Ranking nanobody variants against a DUF1659 protein

The starting design is a nanobody (VHH) that sits with all three CDR loops against its target, a DUF1659 domain-containing protein from Bacillaceae. None of these binders has been made or tested, so structures and binding effects alike are predictions.

Target sequence: MAQTLIQNSQLRLVFELGTDENGKMKYKNKNFNNIKTSATAEQLLSVAQAIASLQIYPLTQVERNDKHLVTN

Starting design: QGQLVESGGGLVQPGGSLRLSCADAGDGFGMYTMAWYRQAPGKERELVARIYIAGNTKYADFVKGRFTISRDNAKSTLYLQMNSLKPEDTAMYYCARYILSGNYSEPRRYWGQGTRVTVSA

Modelled complex:
Amino acid sequence: MAQTLIQNSQLRLVFELGTDENGKMKYKNKNFNNIKTSATAEQLLSVAQAIASLQIYPLTQVERNDKHLVTN
Amino acid sequence: QGQLVESGGGLVQPGGSLRLSCADAGDGFGMYTMAWYRQAPGKERELVARIYIAGNTKYADFVKGRFTISRDNAKSTLYLQMNSLKPEDTAMYYCARYILSGNYSEPRRYWGQGTRVTVSA
């Protein structure tokens, strides 16, 4: 039976920069590679909120990007 | 992704108060930017208030200090405290969860069913 095995995790923080000349909202990513695959959503949110408190742009989204190996 | 369910609307006199609630059954409630929008008959939905993941807030100009957005992550609930209500505040009020697509071009808003607020003498 096929399975997936998590291999790698990345935390991505997405910040809202303000609108461009056409009124379209601009965003900027901050990526943190090699996050422990065991990290919980609560741990990731806590770190994201701490980082957000130190910088000027509003944190609008927190993402976890996981790589999985497909195997038997 | 969970369903958003608004409550707390009703009929109120000018100058009165209401507290709107939005229960979110989804996972990761605290990982979302959330907002209240309103829609009066014949008009487009408009932002009332936004609360970001770190707790910072933004309000529409028409709020003028009368409304307060807040959230309780333990209860997965978003609130809007509405004071000094005016007839112009009569509308259907929706909570929204913001989700950005992978290309970050425009946030997708996931809407609740809405709760009606009527401010009438």
């Amino acid at each position: 039976m096929a399975q997936t095995l998590i291999q790698n995790s990345q935390l991505r923080l997405v910040f809202e920069l303000g609108t461009d000349e056409n009124g379209k909202m601009k965003y900027k990513n901050k990526n943190f590679n090699n996050i422990k695959t065991s990290a919980t959503a609560e741990q990731l949110l806590s770190v994201a909120q701490a980082i957000a408190s130190l910088q000027i742009y509003p944190l609008t989204q927190v993402e976890r990007n996981d790589k999985h190996l497909v195997t038997n | 992704q969970g369903q958003l369910v608004e409550s707390g609307g009703g009929l109120v006199q000018p100058g009165g108060s209401l507290r709107l609630s939005c229960a979110d059954a989804g996972d990761g409630f605290g990982m979302y930017t959330m907002a209240w929008y309103r829609q009066a008959p014949g008009k487009e939905r408009e932002l009332v208030a936004r609360i970001y993941i770190a707790g910072n807030t933004k309000y529409a100009d028409f709020v003028k200090g009368r409304f307060t957005i807040s959230r309780d992550n333990a209860k997965s609930t978003l609130y809007l405290q509405m004071n000094s209500l005016k007839p112009e505040d009569t509308a259907m009020y929706y909570c929204a969860r913001y989700i950005l697509s992978g290309n970050y071009s425009e946030p997708r808003r996931y809407w609740g069913q809405g709760t009606r607020v009527t401010v009438s003498a």

Numbering is sequential along each chain and follows no antibody scheme. In the binder's CDR1, Met31 rests on Leu45 of a target helix, and Thr33 hydrogen-bonds to target Thr60. In CDR2, Arg50 and Lys58 form salt bridges with target Glu16, to which Tyr52 hydrogen-bonds. Binder Ile53 lies along the target from Leu59 to Val62, its backbone hydrogen-bonded to target Gln49 and Leu59. In CDR3, Leu100 and Tyr104 cover the target's strands around Val14 and Tyr27.

Each step mutates the current lead, meaning the best binder so far, and is judged against it.

Step 1 is Tyr104Val. The tyrosine hydrogen-bonds to target Arg12 and Glu63 and packs against Val14, Tyr27, Asn29 and Glu63. Should this variant be considered a downgrade from the starting design?

Prediction: Yes, a large downgrade. The variant cannot be placed on the target with confidence. Valine probably lacks the reach to span these strands, and it has no hydroxyl for the charged residues.

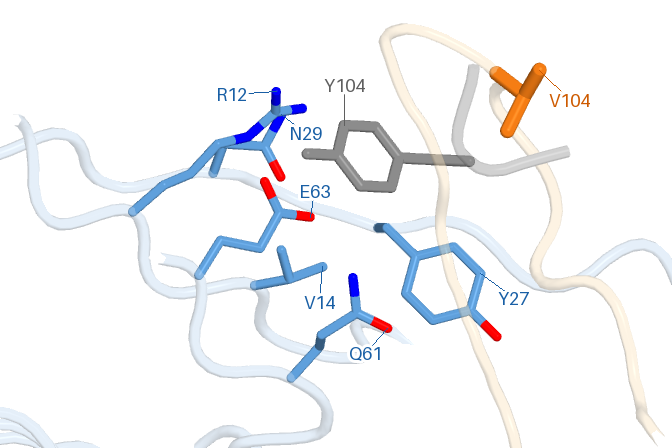
Tyr104Val, with the old side chain gray, the new one orange, and target Arg12, Val14, Tyr27, Asn29, Gln61 and Glu63 blue. Dashes in these pictures mark polar contacts in a single prediction; some don't hold up in repeat predictions, and the text doesn't count them.

Step 2, Tyr52Leu, replaces a ring that hydrogen-bonds to target Glu16 and lies against Glu16, Pro58 and Thr60. What does it do to the strength of the complex?

Prediction: It weakens it, and no reliable binding arrangement emerges. Leucine is hydrophobic but offers neither a flat ring nor a hydrogen-bond donor, which may explain the loss.

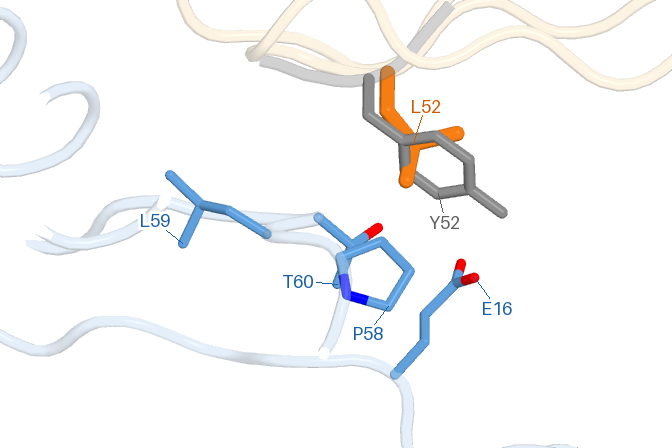
Tyr52Leu beside target Glu16, Pro58, Leu59 and Thr60.

Step 3 is Met31Phe, where the methionine touches target Leu45. Does it improve recognition of the target?

Prediction: Yes, recognition improves, and this variant becomes the current lead. Phe31 meets target Ala41 as well as Leu45, and binder Tyr52 gains contact with target Leu59. Ala41 and Leu45 are one helical turn apart, and a broad, rigid ring plausibly covers them better than a flexible chain.

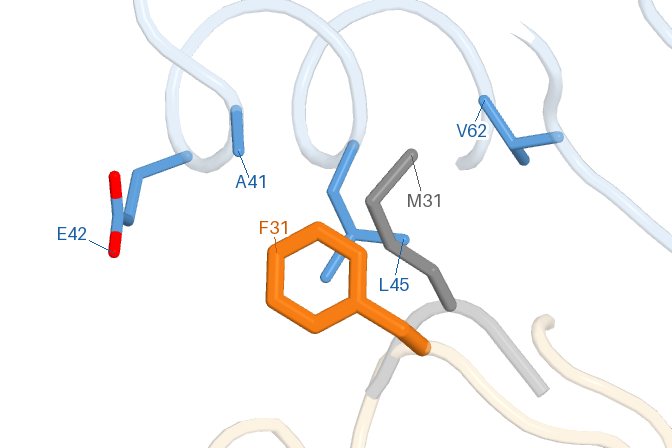
Met31Phe with target Ala41, Glu42, Leu45 and Val62.

Step 4 is Thr33Val + Pro107Ile. The threonine hydrogen-bonds to the backbone of target Thr60, while the proline, in CDR3, has no lasting target contact. Is the pair a downgrade from the current lead?

Prediction: No, an upgrade, and both mutations are carried forward. Val33 packs against target Thr60 in place of the hydrogen bond, and Ile107 grazes target Tyr27. Binder Tyr52 loses contact with target Leu59 and Thr60. The added nonpolar contact may help, but neither mutation can be credited alone.

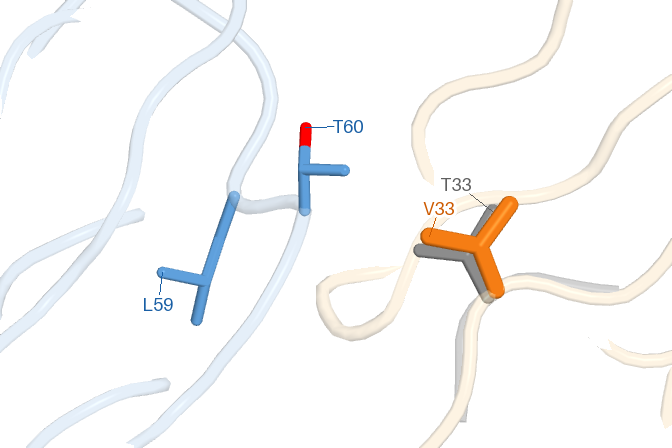
Thr33Val next to target Leu59 and Thr60.

Step 5, Arg108Ile, changes a CDR3 residue that has no consistent partner on the target. How does it affect the strength of the complex?

Prediction: Not notably, and the mutation is not kept. Isoleucine does not engage the target either, so the charge here appears to matter little.

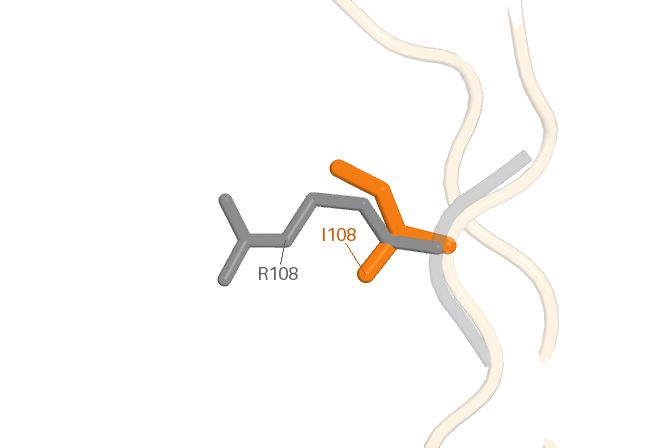
Arg108Ile, with no target residue near enough to draw.

Step 6 is Ile99Arg, at a CDR3 position that only brushes target Gln61. Does it confer better recognition?

Prediction: No, recognition is essentially unaffected, and the current lead stands. Arginine makes the same faint contact, suggesting a position too peripheral for its chemistry to count for much.

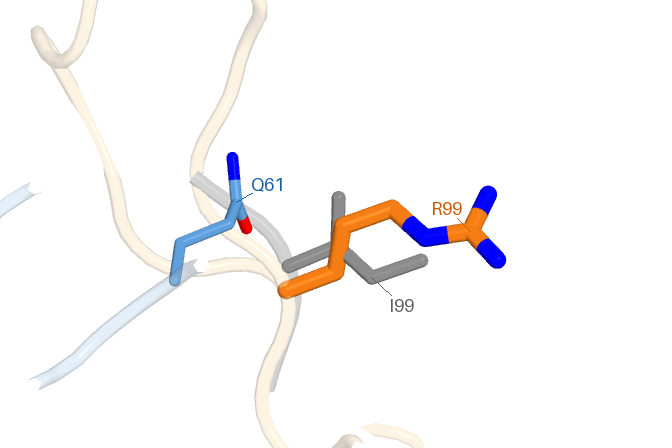
Ile99Arg near target Gln61.

Step 7, Lys58Asp, reverses the charge of a CDR2 residue that forms a salt bridge with target Glu16. Should it count as a downgrade?

Prediction: Yes, a downgrade. Asp58 makes no stable target contact. Binder Arg50 also loses its bridge to Glu16, and binder Asn56 leaves target Pro58, although binder Leu100 gains contact with target Val14. The likely cause is an acid placed near another acid, where a positive charge had complemented it.

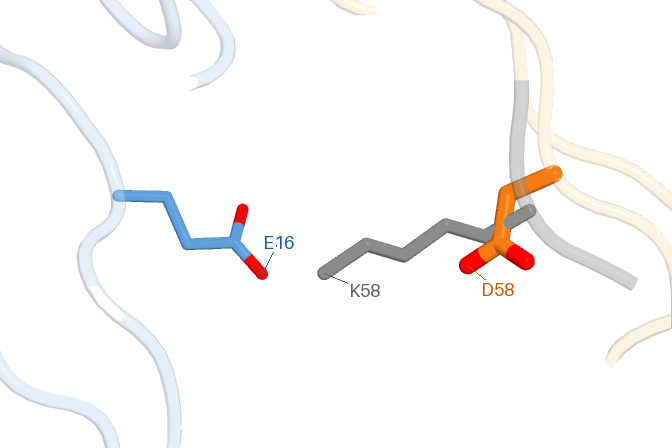
Lys58Asp with target Glu16.

Step 8 is Tyr52Asn. In the current lead, this tyrosine hydrogen-bonds to target Glu16 and rests against Glu16 and Pro58. What happens to the strength of the complex?

Prediction: It falls sharply, and the binder has no trustworthy placement. Asparagine can donate hydrogen bonds, but it is probably too short to reach Glu16 while covering Pro58.

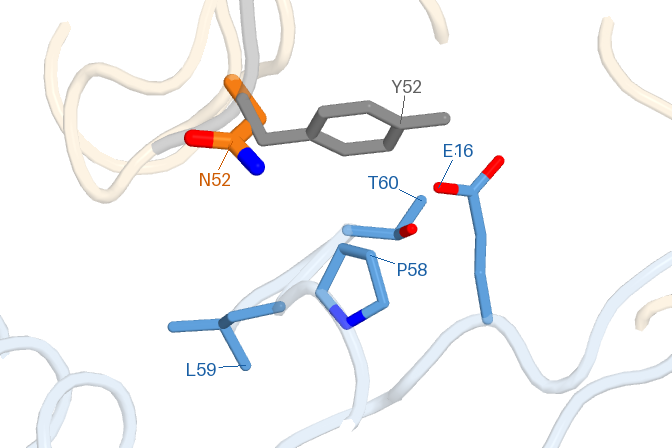
Tyr52Asn among target Glu16, Pro58, Leu59 and Thr60.

Step 9, Tyr98Glu, alters a CDR3 residue with no sustained target contact. Is the target recognized better?

Prediction: Yes, recognition improves, and Glu98 joins the current lead. It has no steady partner on the target either. Binder Tyr52 regains contact with target Leu59, while binder Arg50 loses its salt bridge to target Glu16. These contacts do not clearly explain the gain, though an indirect effect on loop shape is possible.

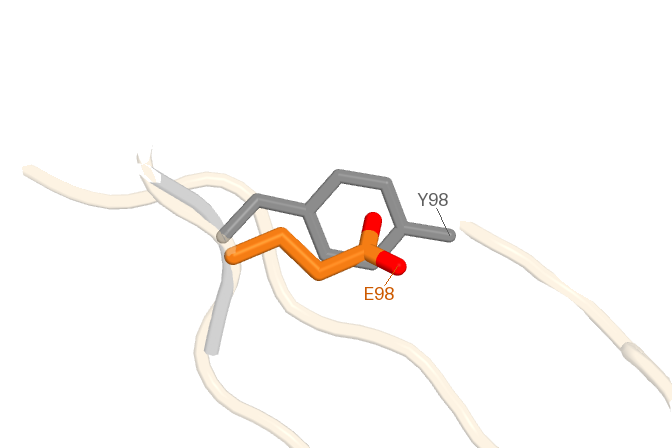
Tyr98Glu, with no target residue close enough to show.

Step 10 tries Ile99Arg again, now next to binder Glu98. The isoleucine still just skims target Gln61. Is this variant a downgrade from the current lead?

Prediction: No, essentially a lateral move, so Ile99 stays. Arginine again makes only slight contact with Gln61, and having an acidic neighbor seems to make no difference.

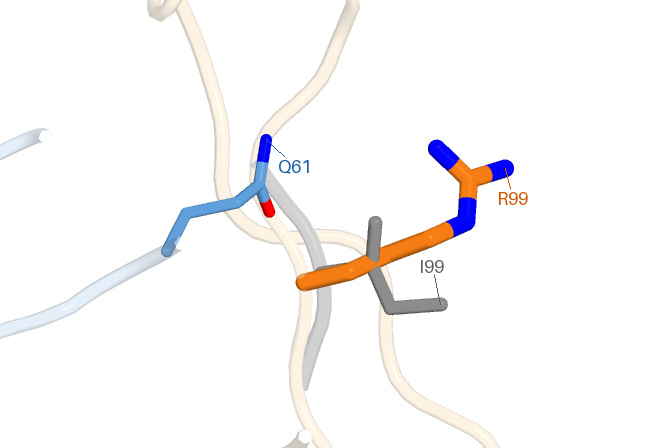
Ile99Arg alongside target Gln61.

Step 11 is Tyr52Met. The tyrosine now packs against target Glu16, Pro58 and Leu59 and keeps its hydrogen bond to Glu16. What does the mutation do to the strength of the complex?

Prediction: It weakens it greatly. Met52 lies against target Pro58 and Thr60 but engages neither Glu16 nor Leu59. Nonpolar packing alone seems insufficient here, in keeping with the leucine variant.

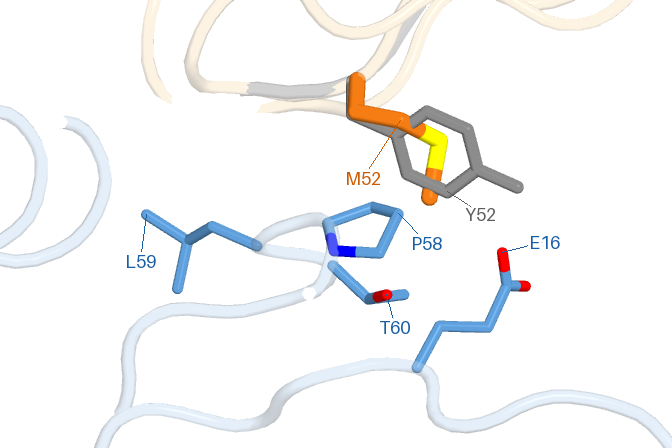
Tyr52Met with target Glu16, Pro58, Leu59 and Thr60.

Step 12, Phe31Met, restores the starting residue where the ring covers target Ala41 and Leu45. Does this improve recognition?

Prediction: No, recognition worsens, and Phe31 stays. Methionine touches target Leu45 and Val62 but gives up Ala41. Together with step 3, this suggests that covering the helix is the more useful role for this position.

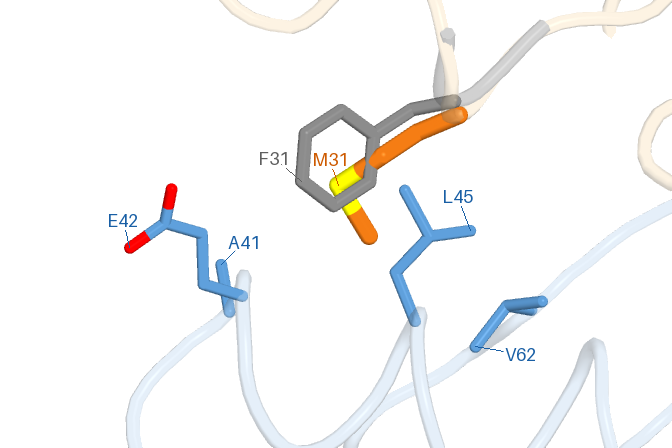
Phe31Met beside target Ala41, Glu42, Leu45 and Val62.

Step 13 is Ala54Leu in CDR2, where the alanine lightly touches target Ala52 and Leu59. Should it be considered a downgrade?

Prediction: Yes, a severe one. Leu54 packs against target Gln49 and Ala52, but binder Ile53 loses its backbone hydrogen bonds to target Gln49 and Leu59, and binder Tyr52 parts from Leu59. The larger side chain probably wedges the loop away from the target, costing more than its new contacts return.

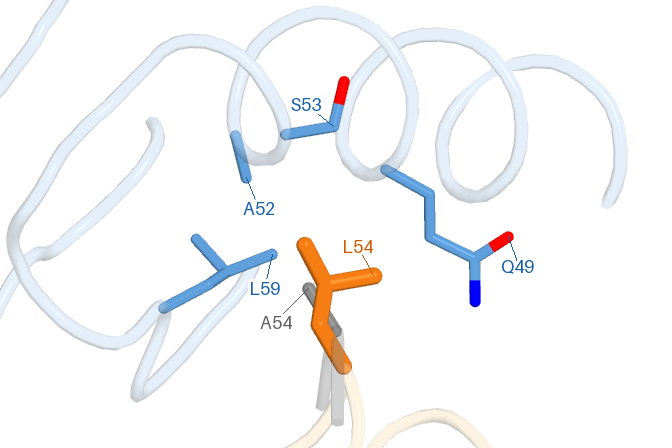
Ala54Leu with target Gln49, Ala52, Ser53 and Leu59.

Step 14, Tyr52Arg, again replaces the ring that hydrogen-bonds to target Glu16 and lies over Pro58 and Leu59. How does the strength of the complex respond?

Prediction: It declines. Arg52 forms a salt bridge with Glu16 and still touches Pro58, but the packing against Glu16 and Leu59 is gone. A complementary charge apparently does not make up for the fit of the ring.

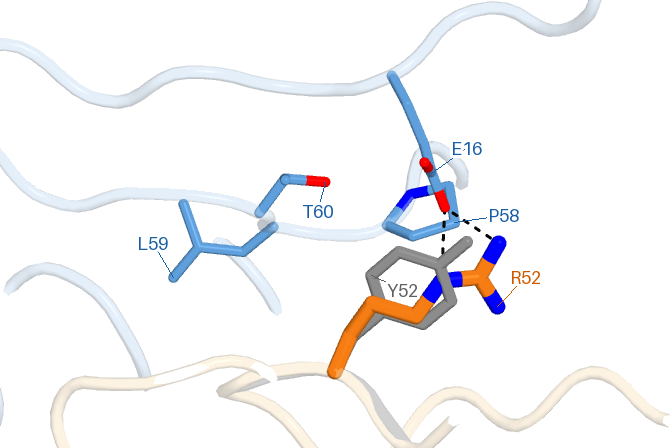
Tyr52Arg near target Glu16, Pro58, Leu59 and Thr60.

Step 15 is Tyr52His + Tyr104Met. Binder Tyr52 engages target Glu16, Pro58 and Leu59, while binder Tyr104 hydrogen-bonds to target Arg12 and Glu63 and rests on Val14, Tyr27 and Glu63. Does the pair confer improved recognition?

Prediction: No, recognition becomes much worse. His52 preserves the tyrosine's contacts, including the hydrogen bond. Met104 touches target Tyr27 and Asn29 but makes no hydrogen bonds, and binder Leu100 stops packing against target Gln61. This points to position 104 as the likelier cause, although the paired change cannot establish that or show that histidine is harmless.

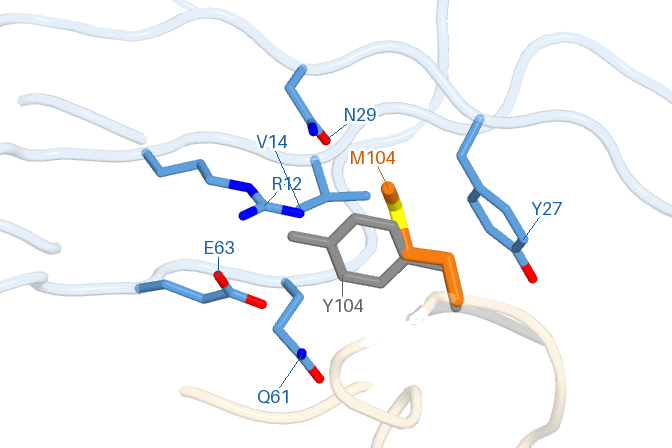
Tyr104Met with target Arg12, Val14, Tyr27, Asn29, Gln61 and Glu63.

Step 16 is Met34Tyr, at a CDR1 position with no regular target contact. Is it a downgrade from the current lead?

Prediction: No, essentially a lateral move, and it is not kept. Tyrosine finds no lasting partner on the target either, which may be why little changes.

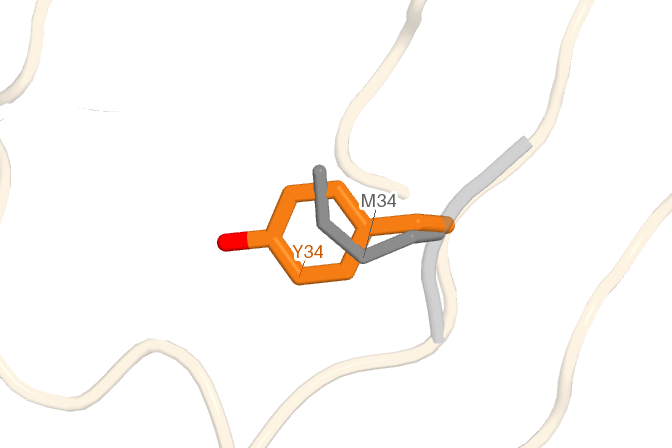
Met34Tyr, with no target residue within drawing range.

The best design overall is the lead from step 9, carrying Met31Phe + Thr33Val + Tyr98Glu + Pro107Ile. It is predicted to bind far better than the starting design, and its interface is modelled with confidence.

Final design: QGQLVESGGGLVQPGGSLRLSCADAGDGFGFYVMAWYRQAPGKERELVARIYIAGNTKYADFVKGRFTISRDNAKSTLYLQMNSLKPEDTAMYYCAREILSGNYSEIRRYWGQGTRVTVSA

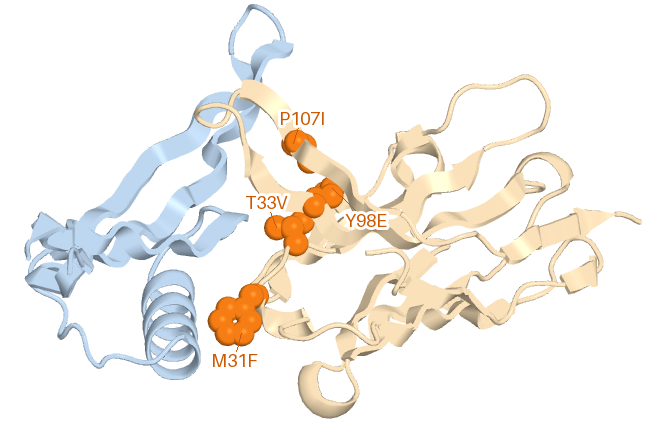
The whole final complex, with the target pale blue, the binder pale orange and the side chains that differ from the start as orange spheres.

For this target, the predictions favor aromatic side chains at three binder positions. Tyr104 spans the target's strands, packing against Val14 and Tyr27 while hydrogen-bonding to Arg12 and Glu63. Tyr52 combines a hydrogen bond to target Glu16 with packing against Pro58 and Leu59, and it outranks leucine, asparagine, methionine and arginine. Phe31 covers target Ala41 and Leu45 and outranks methionine in both directions of the swap.

Around these rings, the predictions favor a positive residue at binder position 58 facing target Glu16, whereas the best design does without the Arg50 salt bridge. They favor a small residue at binder position 54, which appears to let the Ile53 backbone bond to target Gln49 and Leu59. Binder Leu100, against target Tyr27, Thr60 and Gln61, and binder Asn56, against target Pro58, complete the interface, though neither is varied here. Val33 and Ile107 are favored as a pair, and Glu98 for reasons the contacts leave open, while the mutations tried at binder positions 34, 99 and 108 change little. The predictions argue against replacing Tyr52 or Tyr104, putting an acid at position 58, or adding bulk at position 54.